Editing an antibody against ThiS

An arginine sits on a short helix of the sulfur carrier protein ThiS from Rhodospirillales, offering a binder both a positive charge and a long side chain to lie against. The rest of the site includes a proline, strands bearing alanines and valines, and a polar stretch with an asparagine, a lysine and a glutamate.

The target sequence: MMINVNGKDRQPGDYALTSIMAADGIDPQARGIAVALNGTVLPRARWADTVLSPGDKVEIVKVLQGG

The starting antibody Fv: VH: QVQLVQSGAEVKKPGASVKVSCKASGYTFTDDVINWVRQATGQGLEWMGWIEPDDGETGYAQKFQGRVTMTRNTSISTAYMELSSLRSEDTAVYYCARLLGGYGGDPGGYWGQGTTVTVSS VL: QSVLTQPPSVSAAPGQKVTISCSGSSSITPYNYFSWYQQLPGTAPKLLIYDNNKRPSGIPDRFSGSKSGTSATLGITGLQTGDEADYYCGTGDSSQNLAYVFGGGTKLTVL

The predicted pose of the binder on its target:
Amino acid sequence: MMINVNGKDRQPGDYALTSIMAADGIDPQARGIAVALNGTVLPRARWADTVLSPGDKVEIVKVLQGG
Amino acid sequence: QVQLVQSGAEVKKPGASVKVSCKASGYTFTDDVINWVRQATGQGLEWMGWIEPDDGETGYAQKFQGRVTMTRNTSISTAYMELSSLRSEDTAVYYCARLLGGYGGDPGGYWGQGTTVTVSS
Amino acid sequence: QSVLTQPPSVSAAPGQKVTISCSGSSSITPYNYFSWYQQLPGTAPKLLIYDNNKRPSGIPDRFSGSKSGTSATLGITGLQTGDEADYYCGTGDSSQNLAYVFGGGTKLTVL
Repeated sequence: MMINVNGKDRQPGDYALTSIMAADGIDPQARGIAVALNGTVLPRARWADTVLSPGDKVEIVKVLQGG
Repeated sequence: QVQLVQSGAEVKKPGASVKVSCKASGYTFTDDVINWVRQATGQGLEWMGWIEPDDGETGYAQKFQGRVTMTRNTSISTAYMELSSLRSEDTAVYYCARLLGGYGGDPGGYWGQGTTVTVSS
Repeated sequence: QSVLTQPPSVSAAPGQKVTISCSGSSSITPYNYFSWYQQLPGTAPKLLIYDNNKRPSGIPDRFSGSKSGTSATLGITGLQTGDEADYYCGTGDSSQNLAYVFGGGTKLTVL
């Protein structure tokens, strides 16, 4: 069963969000990273205990800081 | 339980700035994102941006990039939206909201009461 | 060109059923999750439906949601005059900065 990460379908070996980030070379501790789950920004406090389900859409981006 | 209470109505001249506050209660402020949405009279909802209260990260709609600043003060559970270089077309009701995605069995979906900002010369 | 397209208005008699459509543009995929918001006159919007088809506590089951491909539908049965409101669909549009987007809104009139 597939999930969508940044517009690409995949079947991960581990559905933990932080594992998916690590597989993509994204350090969960880095600043300027934002994540949305199914259309809503997922607070950083929830990343470590978020496990994706088949059919989920995750967007992981660097956010522009400028204001 | 969950409540978002916004600051009162503002009347501004073109070129001025406005800063709207949104005080949260009934949940742990840093556990969810605050979105800002505006609505001009007789028009639809227009998303402006979000702020993640734990780390202060923001994402702004392209239309408002350069004019909007979203901040927060976690010690008083309050989010802020400041819009500068106001024009008459910025006249609208401004809402803060948890659009969806509250965790711990709470789906979110809480909106502030709205803050009317009128920009007139 | 709107990312989410809704009809501007719909109407039906009390007791009847109505549906409100929400059609996604090319930036919307089958993975998108939709929400629906009700805005009664003079009030802030209220969440009716989240995750395509789930109802928050306190929303009666005569409100339902569904998704087919990149389109969402709100269904309302047993219409009451108190259902006259504007209805908005919403979903994420992650082209930049994890944006959110609303449809243009649908005014429901109960005749």

H: and L: mark the antibody's heavy and light chains, each numbered sequentially, and residues without a prefix belong to ThiS. All structures here are computed, and every verdict on binding is a prediction drawn from them rather than a measurement. Each step makes one edit to the baseline, the best design so far.

The first step changes L:leucine 98 to phenylalanine in CDR-L3. The leucine nestles against Ala34, Val35, Ala36, Val41, Glu59 and Val61. Predicted affinity falls. The variant cannot be placed reliably on the target, so its contacts are unknown, but a rigid ring may fit this largely aliphatic patch less well than leucine.

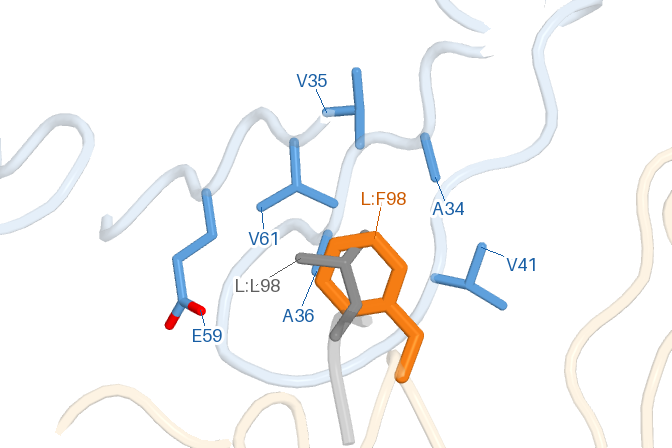
L:Leu98 (gray) to phenylalanine (orange), with the target's Ala34, Val35, Ala36, Val41, Glu59 and Val61 in blue. Here and below, any dashes link polar atoms that lie close in one sampled model; the text goes by what most predictions agree on, which may be fewer bonds.

Next comes H:aspartate 32 to tyrosine in CDR-H1, where the aspartate only grazes Pro43. The edit is predicted to weaken binding. No trustworthy model of the complex emerges, and so faint an original contact does not explain the loss.

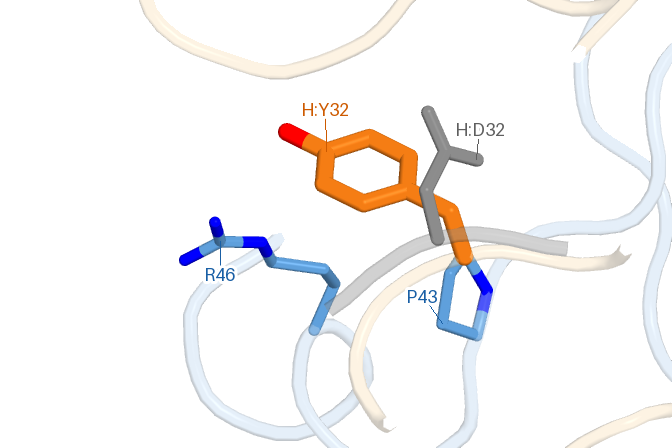
H:Asp32 to tyrosine, overlaid on the baseline pose near Pro43 and Arg46.

One position back, H:aspartate 31 to valine replaces a residue that rests on Arg46, the helix arginine, and forms a salt bridge with it. Predicted affinity drops. The variant's placement is uncertain, but valine cannot pair with a charge, and losing this design's only salt bridge to Arg46 is a plausible cause.

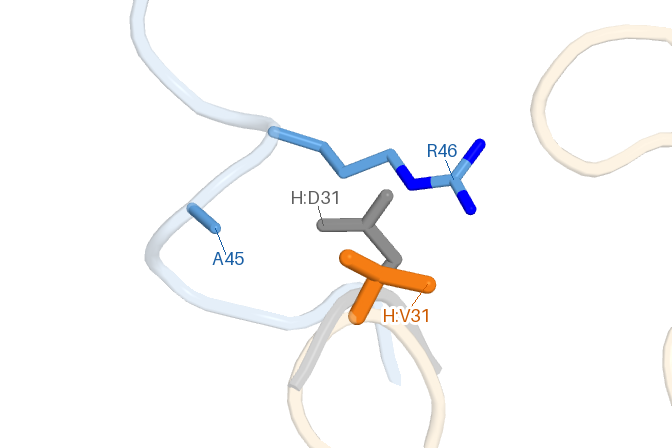
H:Asp31 to valine, beside Ala45 and Arg46.

Also in CDR-H1, H:valine 33 to tyrosine enlarges a side chain that touches Val41 and Pro43. Predicted affinity holds level, and the valine stays. Tyrosine meets the same two residues. Contacts appear elsewhere, including H:Leu100 with Pro43, while H:Trp50, H:Glu52 and H:Glu57 each give one up, so gains and losses may cancel.

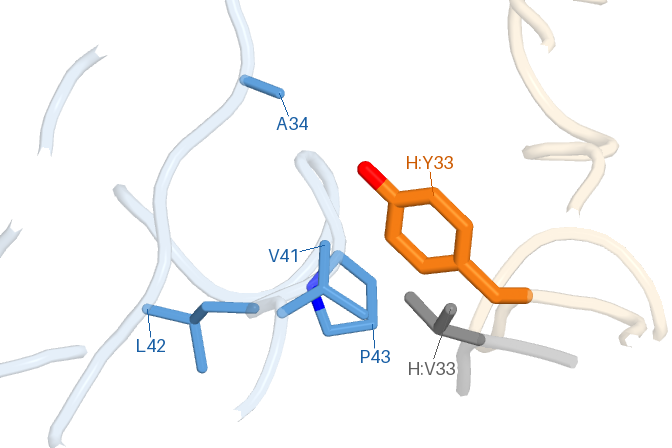
H:Val33 to tyrosine, with Ala34, Val41, Leu42 and Pro43.

In CDR-L1, the edit is L:tyrosine 33 to histidine, at a ring that leans on Asn38. Predicted affinity rises, and this becomes the baseline. Histidine keeps the contact and adds a hydrogen bond to Asn38, while H:Glu52 gains one to the backbone of Arg44. The smaller ring, with nitrogens that can donate or accept hydrogen bonds, probably suits the asparagine's amide better.

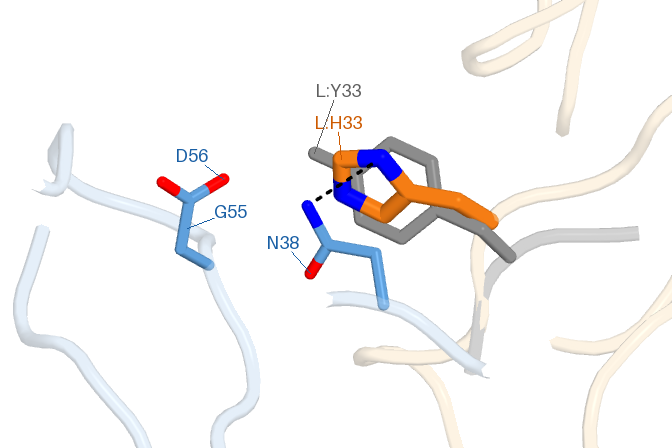
L:Tyr33 to histidine, with Asn38, Gly55 and Asp56.

H:aspartate 32 to tyrosine is now tried on this baseline, where the aspartate still just brushes Pro43. Predicted affinity falls sharply. Again there is no dependable pose to inspect. Perhaps the aspartate helps shape CDR-H1, or the loop lacks room for a ring.

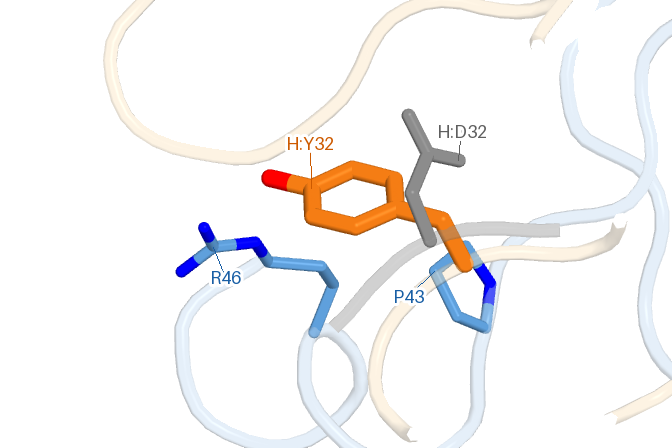
H:Asp32 to tyrosine, overlaid on the updated baseline's pose near Pro43 and Arg46.

L:asparagine 97 to tyrosine alters a CDR-L3 residue with no consistent target contact. Predicted binding is about the same, so the edit is left behind. The tyrosine reaches Val63, but H:Asp31 loses its salt bridge to Arg46 and H:Tyr103 leaves Leu42, which may offset the gain.

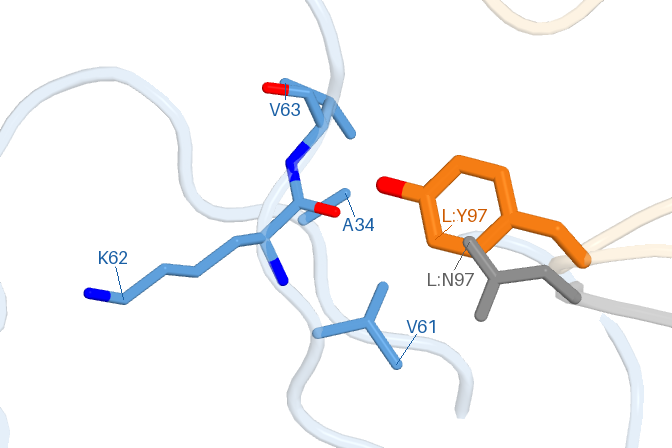
L:Asn97 to tyrosine, with Ala34, Val61, Lys62 and Val63.

In CDR-H3, H:tyrosine 103 to aspartate swaps out a ring that now lies across Leu42, Pro43 and Arg46. This is predicted to strengthen binding, and it is carried forward. The aspartate makes only glancing contact with Arg46 in this model, and H:Glu52 loses its hydrogen bond to Arg44. Contacts alone do not explain the gain, though attraction between the acid and the arginine could act without close packing.

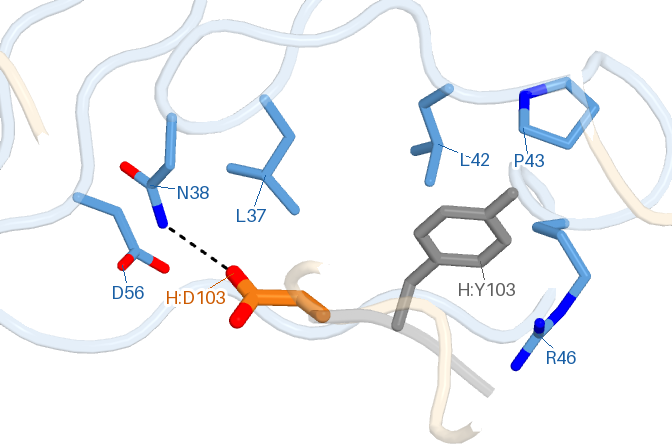
H:Tyr103 to aspartate, with nearby residues including Leu42, Pro43 and Arg46.

The following step takes H:glutamate 57 to leucine in CDR-H2. The glutamate touches Val63 and hydrogen bonds to the backbone of Gly32. Predicted affinity rises, and the leucine joins the baseline. It lies against Gly32, Val63 and Gln65, suggesting that these loops reward nonpolar coverage more than a charged hydrogen bond partner. Elsewhere, Arg46 gains a hydrogen bond from the H:Asp31 backbone but also ends up near the similarly charged H:Arg98.

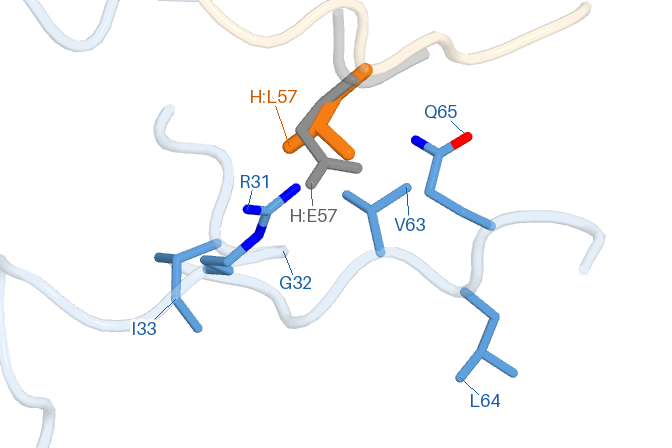
H:Glu57 to leucine, among residues including Gly32, Val63 and Gln65.

At the same position, H:leucine 57 to valine shortens the side chain spanning Gly32, Val63 and Gln65. The result is a fall in predicted affinity. Valine retains only Val63, so being hydrophobic is apparently not enough without leucine's reach.

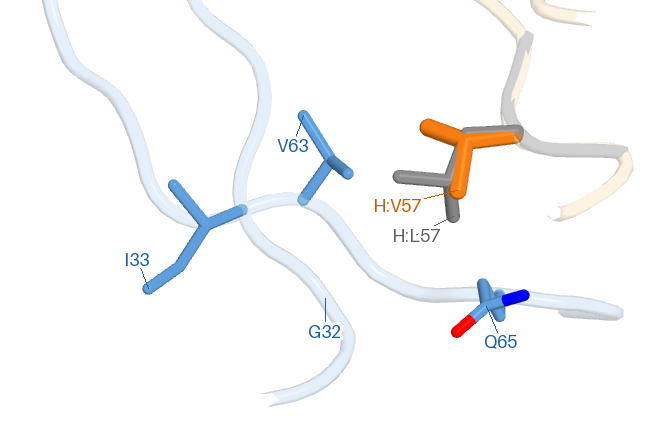
H:Leu57 to valine, with Gly32, Ile33, Val63 and Gln65.

L:glycine 92 to tyrosine adds a side chain in CDR-L3, where the glycine scarcely meets Gly39. Predicted affinity falls steeply. The tyrosine contacts Ala36, Asn38, Gly39, Lys57 and Glu59, and even hydrogen bonds to Lys57. However, the hydrogen bonds from L:Asn32 to Lys57 and L:Ser94 to Glu59 vanish, as does the contact of L:Leu98 with Val41. The ring seems to displace interactions worth more than its own.

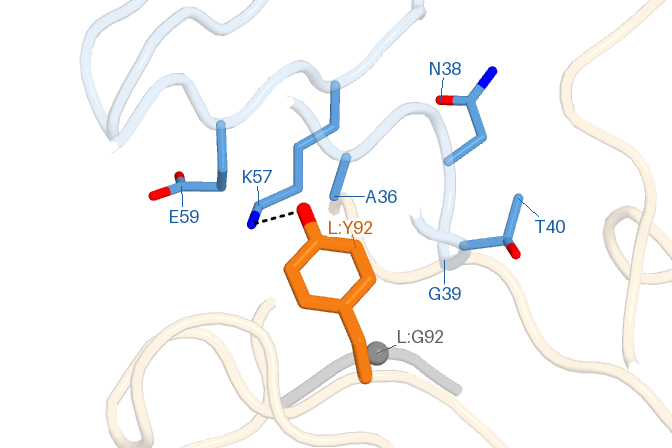
L:Gly92 to tyrosine, with Ala36, Asn38, Gly39, Thr40, Lys57 and Glu59.

H:aspartate 103 to glutamate lengthens an acid that, in the current baseline, forms a salt bridge with Arg46. Predicted affinity hardly moves, and aspartate is retained. Glutamate rests against Arg46 without that bridge, which fits the idea that a nearby negative charge matters more than exact geometry.

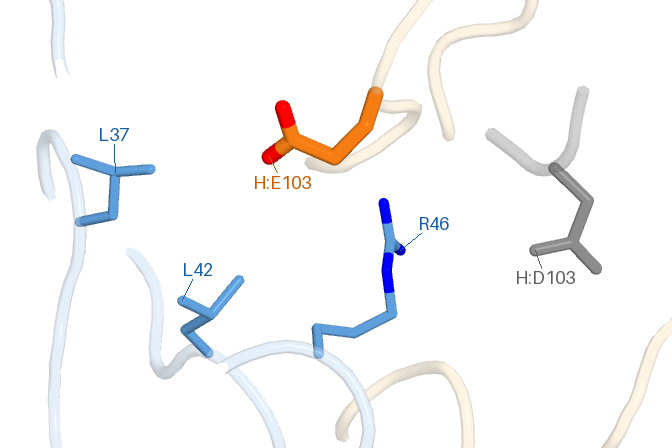
H:Asp103 to glutamate, with the baseline overlaid on the variant's pose near Leu37, Leu42 and Arg46.

Nearby in CDR-H3, H:leucine 99 to phenylalanine changes a residue with no lasting hold on the target. There is no real change in predicted affinity, so the leucine remains. Phenylalanine finds no steady partner either, which is probably why. H:Arg98 is no longer close to Arg46, but L:Tyr100 loses its contact with Thr40.

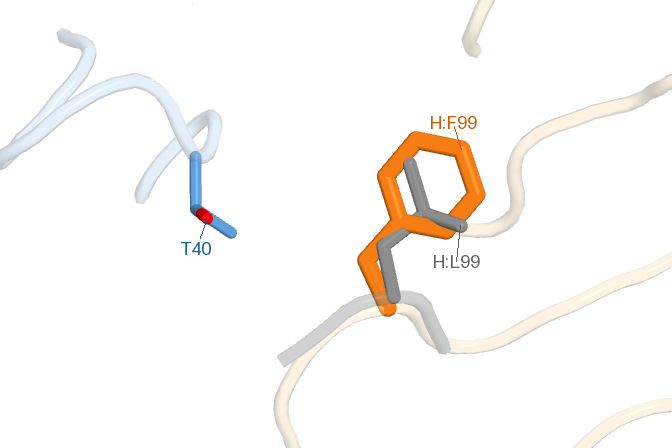
H:Leu99 to phenylalanine, shown with Thr40.

Back in CDR-L1, L:asparagine 32 to threonine replaces a hydrogen bond partner of Lys57. The swap is predicted to weaken binding. Threonine only skims the lysine, and H:Leu57 slips off Val63. Although threonine is polar too, its hydroxyl probably cannot reach as far as the amide does.

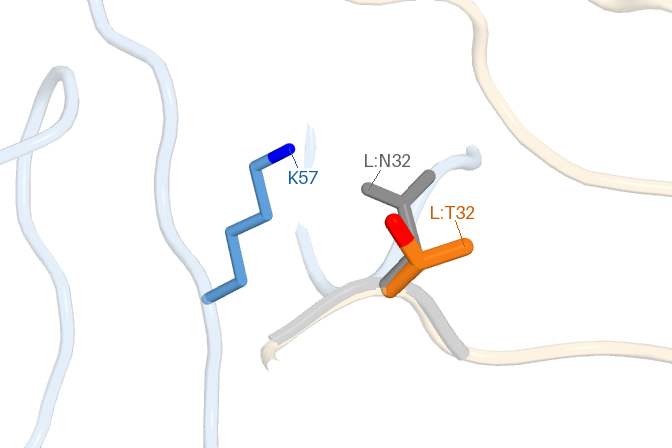
L:Asn32 to threonine, beside Lys57.

In CDR-L2, L:aspartate 51 to isoleucine edits a residue in marginal contact with Asn38. Predicted affinity falls a long way. Isoleucine makes no stable target contact, and the hydrogen bond between L:Asn32 and Lys57 disappears. The aspartate may work indirectly, positioning that asparagine or providing negative charge near the lysine.

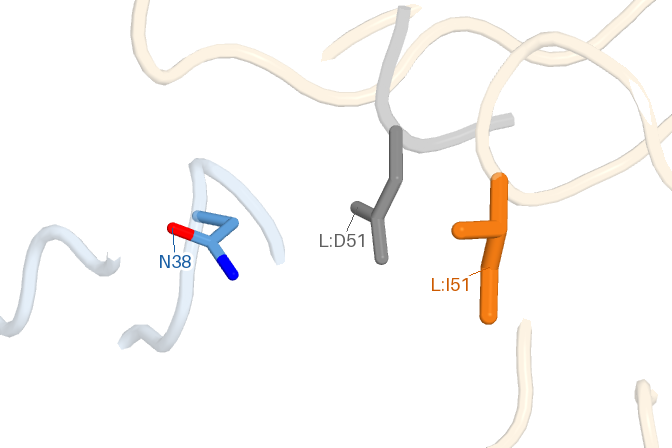
L:Asp51 to isoleucine, shown with Asn38.

H:leucine 100 to histidine puts a polar ring in CDR-H3, where the leucine lightly touches Thr40. Predicted affinity declines. The histidine's backbone hydrogen bonds to Thr40, and H:Glu52 settles against Arg44 and bonds to its backbone. These additions do not account for the result, though partly burying a polar ring could carry a cost.

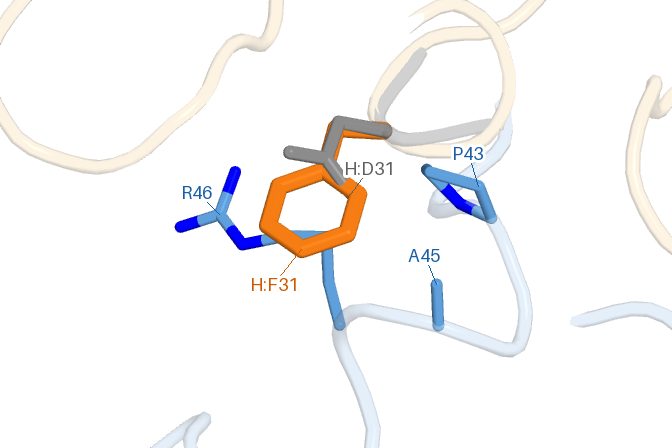
H:Asp31 to phenylalanine, with Pro43, Ala45 and Arg46.



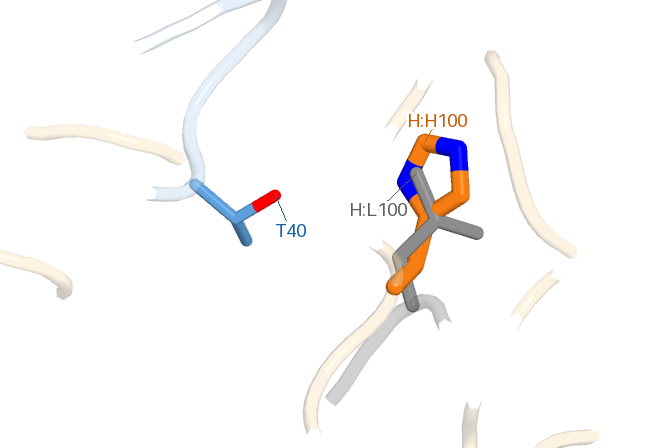
H:Leu100 to histidine, beside Thr40.

The step run just before that one, on the same baseline, takes H:aspartate 31 to phenylalanine. By this point the aspartate holds Arg46 through a backbone hydrogen bond. Predicted affinity is essentially unchanged, and the edit is not kept. Phenylalanine lies against Ala45 and Arg46. That packing, or H:Asp103 now supplying the salt bridge, may explain why losing this acid costs less than it does with valine in the starting design.

The best design combines L:tyrosine 33 to histidine, H:tyrosine 103 to aspartate and H:glutamate 57 to leucine. Its predicted affinity is far above that of the start, with moderate confidence in the modeled interface.

Its sequence: VH: QVQLVQSGAEVKKPGASVKVSCKASGYTFTDDVINWVRQATGQGLEWMGWIEPDDGLTGYAQKFQGRVTMTRNTSISTAYMELSSLRSEDTAVYYCARLLGGDGGDPGGYWGQGTTVTVSS VL: QSVLTQPPSVSAAPGQKVTISCSGSSSITPYNHFSWYQQLPGTAPKLLIYDNNKRPSGIPDRFSGSKSGTSATLGITGLQTGDEADYYCGTGDSSQNLAYVFGGGTKLTVL

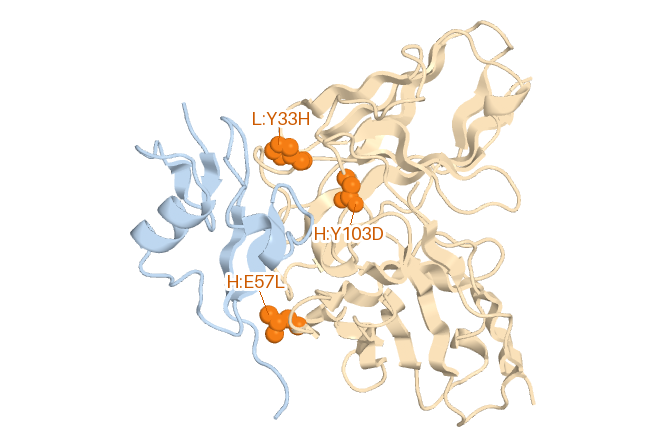
The final complex, with ThiS in pale blue, the antibody in pale orange and the edited side chains as orange spheres.

Against ThiS, the predictions favor acids facing the helix arginines: aspartate or glutamate at H:103 for Arg46, alongside the modeled salt bridge from H:Asp55 to Arg44. They favor well-sized aliphatic side chains on the nonpolar surfaces, with L:Leu98 on the strand patch and H:Leu57 reaching from Gly32 to Gln65, while H:Val33 and H:Trp50 cover Val41. Along the polar stretch, they prefer L:His33 at Asn38 and L:Asn32 at Lys57, with L:Asp51 in place and the hydrogen bonds of L:Tyr31 to Asp9 and L:Ser94 to Glu59 intact.

They disfavor bulky rings at H:32, L:92 and L:98, histidine at H:100, shorter branched side chains at H:57 and L:32, and leaving Arg46 without an acidic partner. Extra contacts alone do not raise predicted affinity here, and a residue that hardly meets the target can still be worth keeping.